Student: Which surface does this 91-residue minibinder cover on its target, a bacterial anthranilate synthase component I N-terminal domain-containing protein?

Target: MLIKQFPDKDKFIQLAGYNNVIPVCVEILADTETPVSLLKKIYKNKGPIFLFESVEGGERWGRYSFLGSSTRFHIRVFKKEVEIRGNGVSNKIQHNGKPLEVLRDFMSRYKPANMPELPRFWGGMVGYLTYEMVSFFEKIPNMLPENKPLAHFIIPDELIIFDNIRNTFFGIAIAFLDENQDPGQTYEEAATRIEAMLESMDSNPPEKNIQKSQAWPVF

Starting binder: MTKEEIKEKLDLVIAFFADQLGLTPEELRKQADYIDEELGILAFPIPNSKLGVNGQVTEKRVNSYFFWNDEDGKIEPVKQAFKDPDDEDDN

Modelled complex:
């Protein structure tokens, strides 16, 4: 059951005047859904997934769970370079032992909208670092194969934020705007992505979702 | 993992980020919004940027995220799982 959607088109266009990353959101009653059940419904049988759970001073579980599987960029850190892949394009950037500088510089291009309706995290970069990353400052051998990443991140373009206290969730499509894009059209494209996400959640059982490519990950 | 193993890995992660940011580990600990040595969680803002970092140590790696930090206040601590079925090791 839809509770609300935001921003509306006029507000989105206003935000696009000052920002180039803007979420288009719906809030929905979760009913019997759980973070894992929703992740199964939106997972497209390829690529990475994530599931975070907030905590409060050592509590067993927090209020929010964050999940997603749709990506705008894949980012992988190797011994000498950072690889950034998106939209069929791959760029490799030398990091000179300072991969965090490359990541910070890449992310600095983004001006996210302030969204008071959302938790602080609704987008960014998600992944992991290996402990072999210490080889950048301790001058110890990195024993990983040359082709295995020292860190792997994604930048999601869709996610769900589950509110475990209200038993609601936000469905979010993240719009990334270039200078040449029409904000009104960009809003309509994001709204279409939200409609598709809602349709996948309303779809009946596994027959539509049994497109096989990978075993379902266990958390 | 034992509590001692978690603390060792957390110290290593702090040393890594401190080195990357031009800080001492002690300076990074003072700037962190949250450190939980029992869960192995670290949260801190990245200086001179609109980014924050949250991470949780595990046996094999640190599950992490970076997010846009445009607001005042402390970074919320999280537990994290990141899975990529395509990241299977070359066994």
């Amino acid at each position: 059951m839809l509770i609300k959607q935001f921003p509306d088109k006029d507000k989105f266009i206003q935000l696009a005047g000052y920002n180039n990353v803007i979420p288009v959101c719906v809030e929905i009653l979760a009913d019997t859904e759980t973070p894992v059940s929703l992740l199964k419904k939106i997972y497209k049988n390829k690529g990475p997934i994530f599931l975070f759970e907030s905590v409060e001073g050592g509590e067993r579980w927090g209020r929010y769970s964050f999940l997603g599987s749709s990506t705008r960029f894949h980012i992988r850190v190797f011994k000498k370079e950072v690889e950034i892949r998106g939209n069929g394009v791959s760029n490799k950037i030398q990091h000179n032992g300072k991969p965090l500088e490359v990541l910070r510089d890449f992310m600095s291009r983004y001006k996210p909208a302030n969204m008071p309706e959302l938790p602080r995290f609704w987008g960014g970069m998600v992944g992991y670092l290996t402990y072999e990353m210490v080889s950048f400052f301790e001058k110890i051998p990195n024993m990983l194969p040359e082709n295995k990443p020292l860190a792997h991140f994604i930048i999601p373009d869709e996610l769900i934020i589950f509110d475990n206290i209200r038993n609601t969730f936000f469905g979010i499509a993240i719009a990334f705007l270039d200078e040449n894009q029409d904000p009104g059209q960009t809003y309509e494209e994001a709204a279409t992505r939200i409609e598709a996400m809602l349709e996948s959640m309303d779809s009946n059982p596994p027959e539509k979702n049994i497109q096989k490519s990978q075993a379902w990950p266990v958390f | 993992m034992t509590k001692e193993e978690i603390k060792e890995k957390l110290d290593l992660v702090i040393a890594f980020f401190a080195d990357q940011l031009g800080l001492t580990p002690e300076e990074l600990r003072k700037q962190a919004d949250y450190i939980d040595e029992e869960l192995g969680i670290l949260a801190f803002p990245i200086p001179n940027s609109k980014l924050g970092v949250n991470g949780q140590v595990t046996e094999k790696r640190v599950n992490s995220y970076f997010f846009w930090n445009d607001e005042d206040g402390k970074i919320e601590p999280v537990k994290q799982a990141f899975k990529d079925p395509d990241d299977e090791d070359d066994n």

Tutor: A largely hydrophobic stretch of helices, strands and loops. The binder's first helix lies against target L100, Y131 and F137, while its strands pair with the backbone around target M125 to L129 and L51 to V55. Structures and binding effects here are all computed, with no experimental test. The reference is the best design so far, initially this one.

Student: Binder I46 grazes target L100 and R104. Is predicted binding worse after I to E at position 46?

Tutor: Yes, far worse. No reliable pose emerges. Isoleucine may support the binder's own fold, but its slight contacts leave the cause unclear.

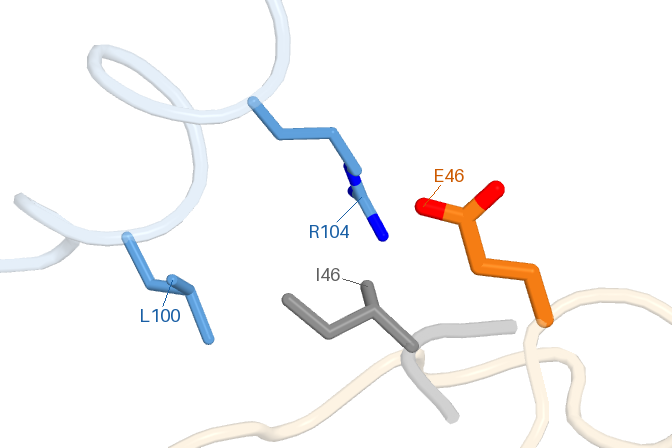
I to E at position 46, overlaid near target L100 and R104, with the old side chain gray, the new orange and the target blue. Each close-up shows one of several predicted models, with close polar atoms joined by dashes; only those that persist from model to model count as bonds in the text.

Student: Binder A81 hydrogen-bonds backbone to backbone with target L51 and touches F219. Briefly: A to M at position 81 and binding?

Tutor: It greatly impairs predicted binding and leaves the placement uncertain. Methionine may be too long beside that backbone pairing.

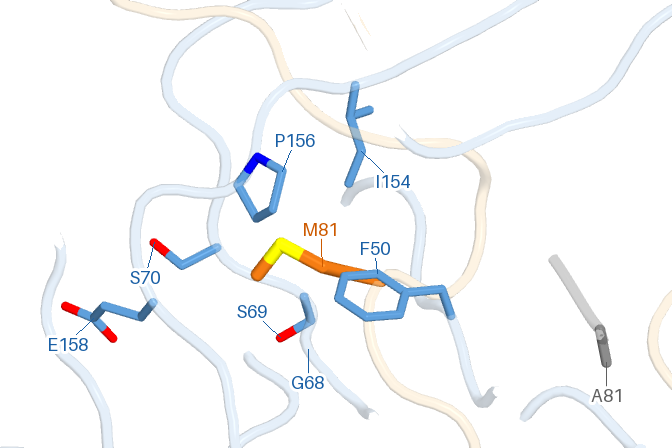
A to M at position 81, overlaid near target F50, I154 and P156.

Student: Binder E59 just brushes target Y131. Does E to W at position 59 strengthen or weaken the complex?

Tutor: It weakens the modelled complex sharply, leaving no trustworthy arrangement. So faint an original contact doesn't explain that.

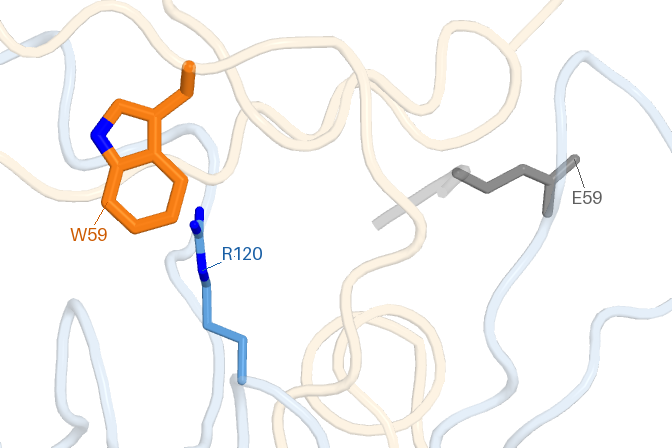
E to W at position 59, overlaid near target R120.

Student: Binder S64 pairs its backbone with target G127. Explain whether S to K at position 64 gains or loses affinity against the reference.

Tutor: It loses much of its predicted affinity, and its docking is unresolved. A long, charged side chain probably fits poorly where the backbones meet.

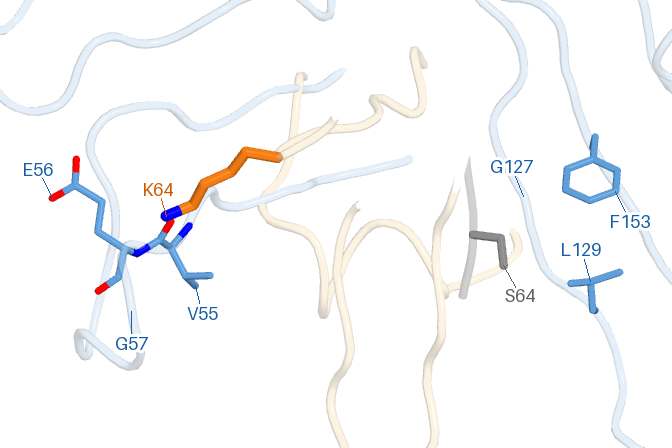
S to K at position 64, overlaid near target G127, L129 and F153.

Student: Binder P85 rests against target P48. Tell me whether P to K at position 85 gains or loses affinity.

Tutor: The predicted loss is large, with no dependable pose. Proline's rigidity may hold this loop in shape, which flexible lysine would not.

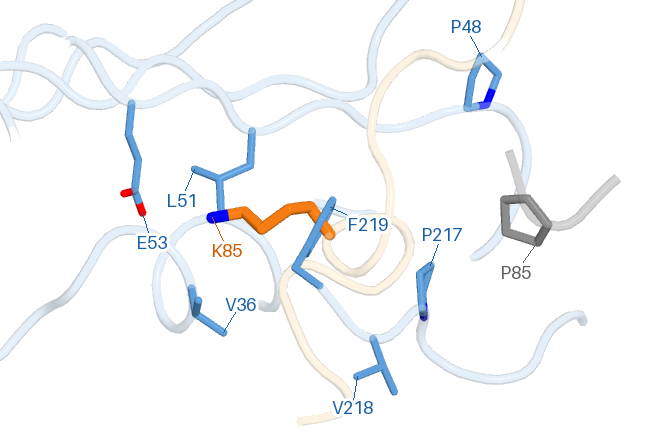
P to K at position 85, overlaid near target P48, V218 and F219.

Student: Binder V62 pairs with the backbone of target L129 and touches Y131. Rate V to S at position 62 as positive, negative or null for affinity.

Tutor: Strongly negative, by prediction, and the complex is ill defined. Serine presumably lacks the branched, nonpolar shape that favors a strand and fits against tyrosine.

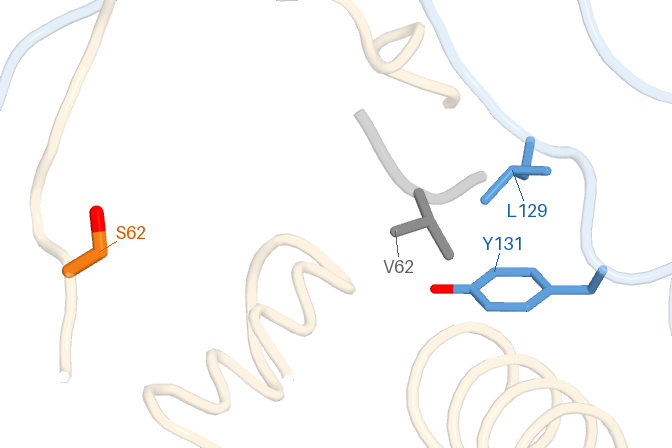
V to S at position 62, overlaid near target L129 and Y131.

Student: Binder F82 contacts target P48, V126, G127, Y128 and I154. Is the binder worse than the reference after F to E at position 82?

Tutor: Yes, it is expected to bind far worse, and it cannot be placed reliably. Burying a charge in such nonpolar surroundings is probably costly.

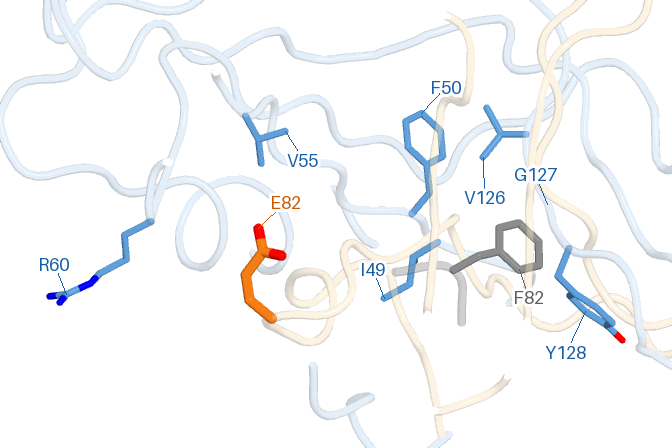
F to E at position 82, overlaid near target V126, G127 and Y128.

Student: Back to binder V62, beside target L129 and Y131. What does V to L at position 62 do to binding?

Tutor: It severely impairs predicted binding, with no credible pose. Since serine and leucine both lose, valine's compact, beta-branched shape seems to matter beyond hydrophobicity.

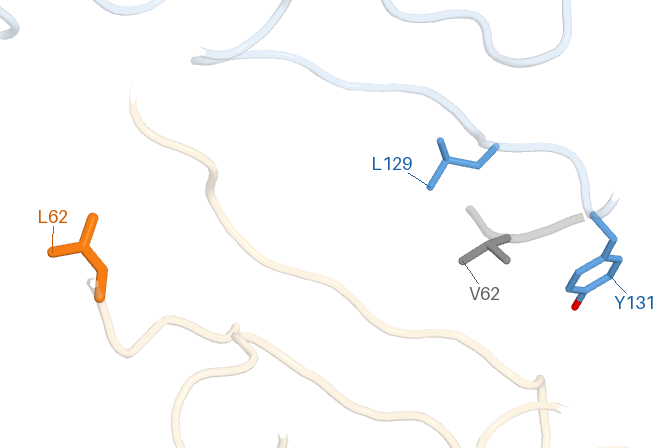
V to L at position 62, overlaid near target L129 and Y131.

Student: Binder F67 lies against target F121. Does F to E at position 67 strengthen or weaken the complex?

Tutor: It weakens it greatly in the prediction, and the geometry is uncertain. Glutamate likely cannot replace the contact between aromatic rings.

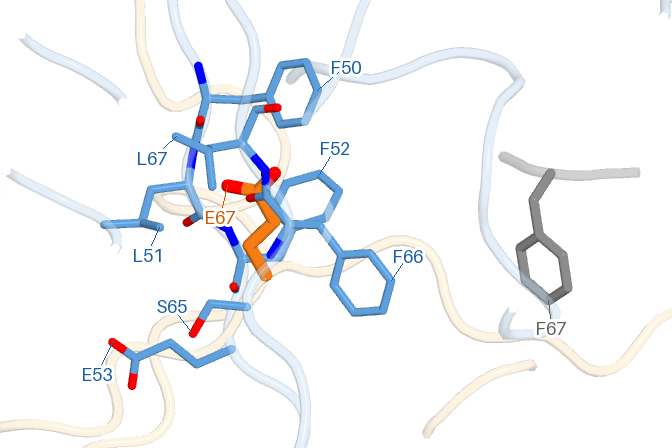
F to E at position 67, overlaid near target F50, L51 and F52.

Student: Binder Y65 meets target F52 and V126. Does Y to K at position 65 gain or lose affinity against the reference?

Tutor: Computed affinity falls steeply, and no convincing pose appears. Those nonpolar neighbors probably suit a broad ring better than a charged chain.

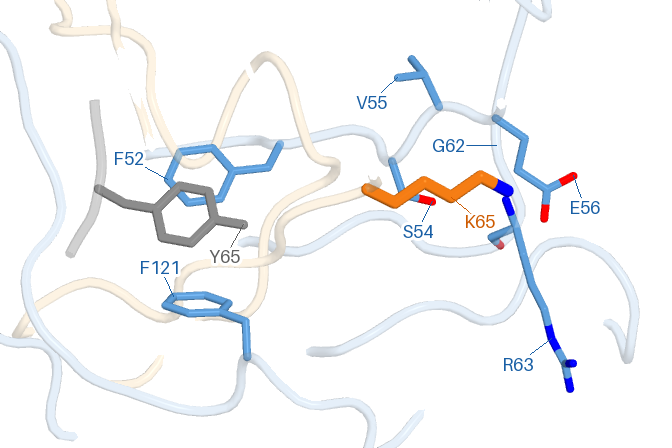
Y to K at position 65, overlaid near target F52, S54 and F121.

Student: Binder K60 makes only glancing contact with target Y131. Tell me how K to Y at position 60 affects affinity.

Tutor: The mutant is predicted to lose heavily, and its position is unsettled. The contacts offer no clear reason.

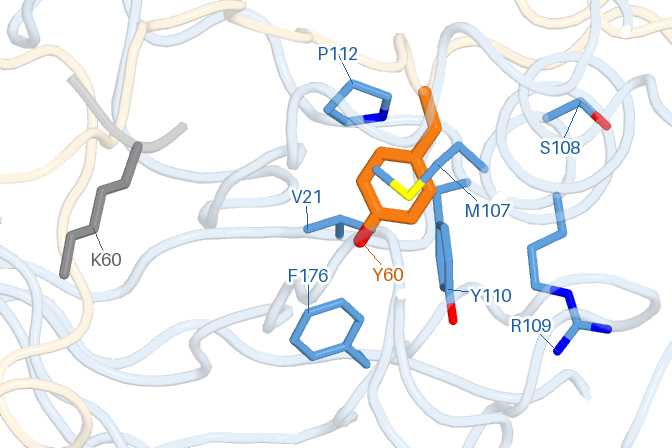
K to Y at position 60, overlaid near target M107, Y110 and P112.

Student: Binder L51 leans on target M107. How do you rate L to Q at position 51?

Tutor: Very negative for expected affinity, without a reliable model of the complex. A polar amide is probably a poorer partner for methionine.

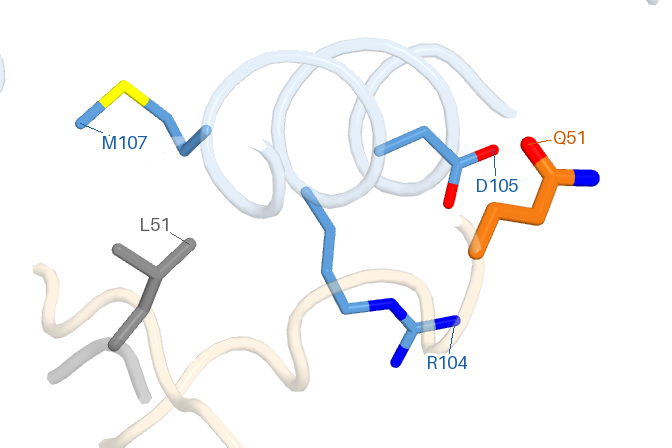
L to Q at position 51, overlaid near target R104, D105 and M107.

Student: Binder V78 sits against target E53 and S54. Is binding worse after V to L at position 78?

Tutor: Yes, far worse in the prediction, and the docking is doubtful. Leucine may crowd the paired strands. The starting design remains the reference.

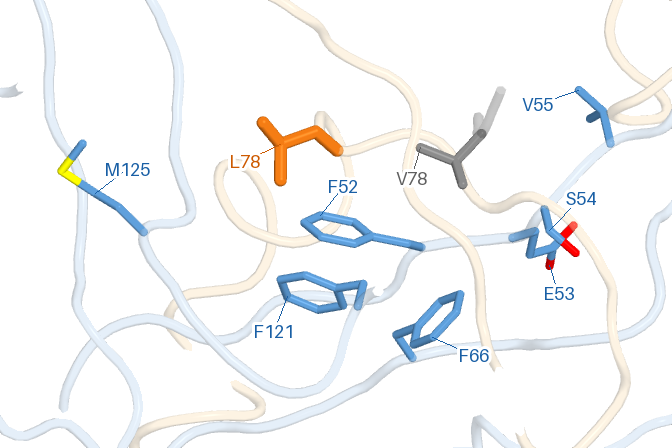
V to L at position 78, overlaid near target F52, E53 and S54.

Student: Binder N63 lightly touches target G127 and Y128. Briefly: N to L at position 63 and binding?

Tutor: It improves predicted binding, so this mutant becomes the reference. Leucine touches the same residues just as lightly. Elsewhere, binder D19 gains a salt bridge to target K98, binder V62 packs against target L129, and binder N69 hydrogen-bonds to target R120. Leucine may steady the strand better than asparagine, helping indirectly.

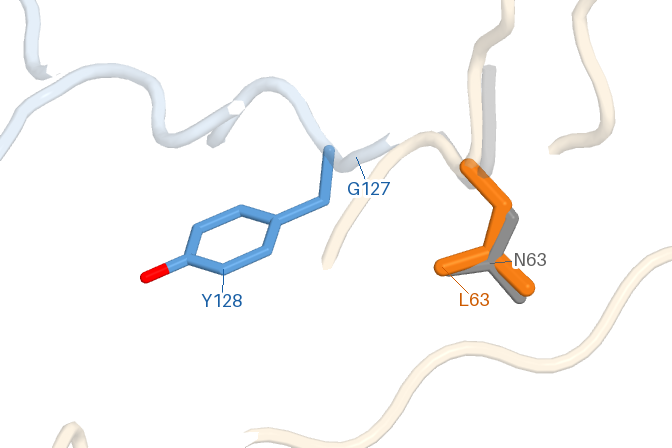
N to L at position 63, beside target G127 and Y128.

Student: Binder F16 contacts target L129, M133 and F137. Does F to A at position 16 strengthen or weaken the complex?

Tutor: It weakens the modelled complex, so F16 stays. Of those partners, alanine keeps only F137. Binder A15 loses target F137, and binder D19 loses its hydrogen bond and salt bridge to target K98. New contacts, binder Q20 with target F137 and a salt bridge from binder D70 to target R120, apparently don't compensate. The ring probably anchors the helix by filling hydrophobic space.

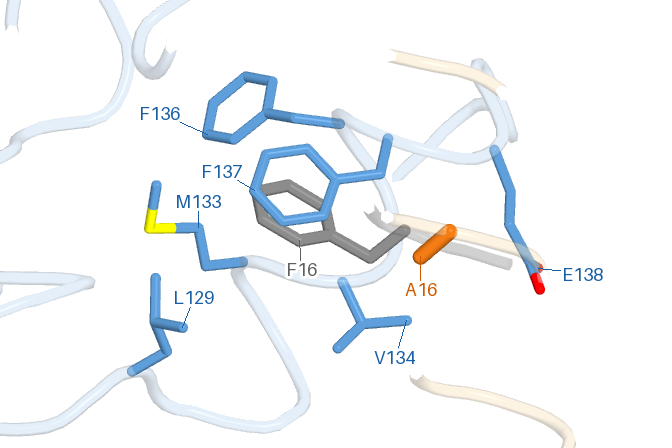
F to A at position 16, beside target L129, M133 and F137.

Student: Binder Q80 lies against target F52. Explain whether Q to F at position 80 gains or loses affinity against the reference.

Tutor: It gains predicted affinity and is kept. Phenylalanine retains target F52 and adds V126, likely suiting this nonpolar patch better than an amide. Binder L12 gains contact with target Y131, and binder Y65 touches target G123 and hydrogen-bonds to its backbone. Meanwhile binder F67 loses target R120, and binder F82 loses target P48 and V126.

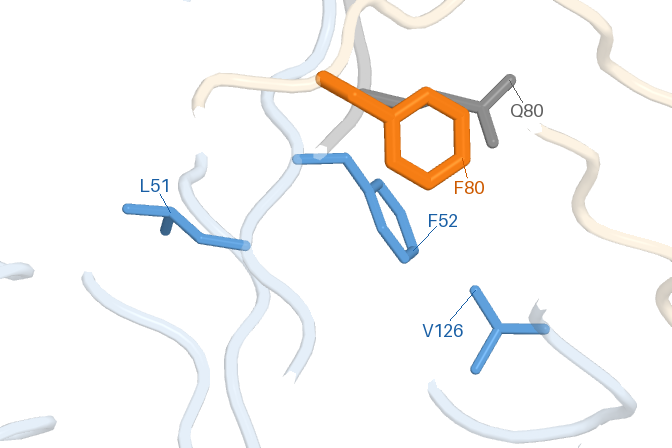
Q to F at position 80, beside target L51, F52 and V126.

Student: Which design is best overall?

Tutor: The one combining N to L at position 63 with Q to F at position 80. It is predicted to bind far better than the start, with a confidently modelled interface.

Final binder: MTKEEIKEKLDLVIAFFADQLGLTPEELRKQADYIDEELGILAFPIPNSKLGVNGQVTEKRVLSYFFWNDEDGKIEPVKFAFKDPDDEDDN

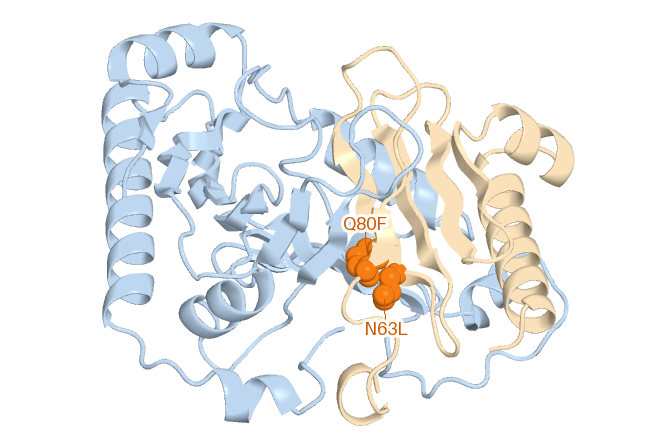
The final complex, with the target pale blue, the binder pale orange and the changed side chains as orange spheres.

Student: What does this target want from a binder?

Tutor: The predictions favor backbone pairing through binder positions 62, 64, 66, 77, 79 and 81, backed by aromatic side chains. Binder F16 covers target M133 and F137, binder Y65 and F80 share target F52 and V126, and binder F67 meets target F121. Binder F82 ends up against target L39, I49, L51, W216 and V218. Binder F66 and W68 also pack extensively, though neither is varied here.

On the binder, they favor leucine at 51 and 63, valine at 62 and 78, small residues at 64 and 81, and proline at 85. They disfavor charges replacing the interface rings, trimming F16, and extra bulk at 62, 64, 78 or 81. Light contact is no guarantee of tolerance either, as the mutations at 46, 59 and 60 suggest.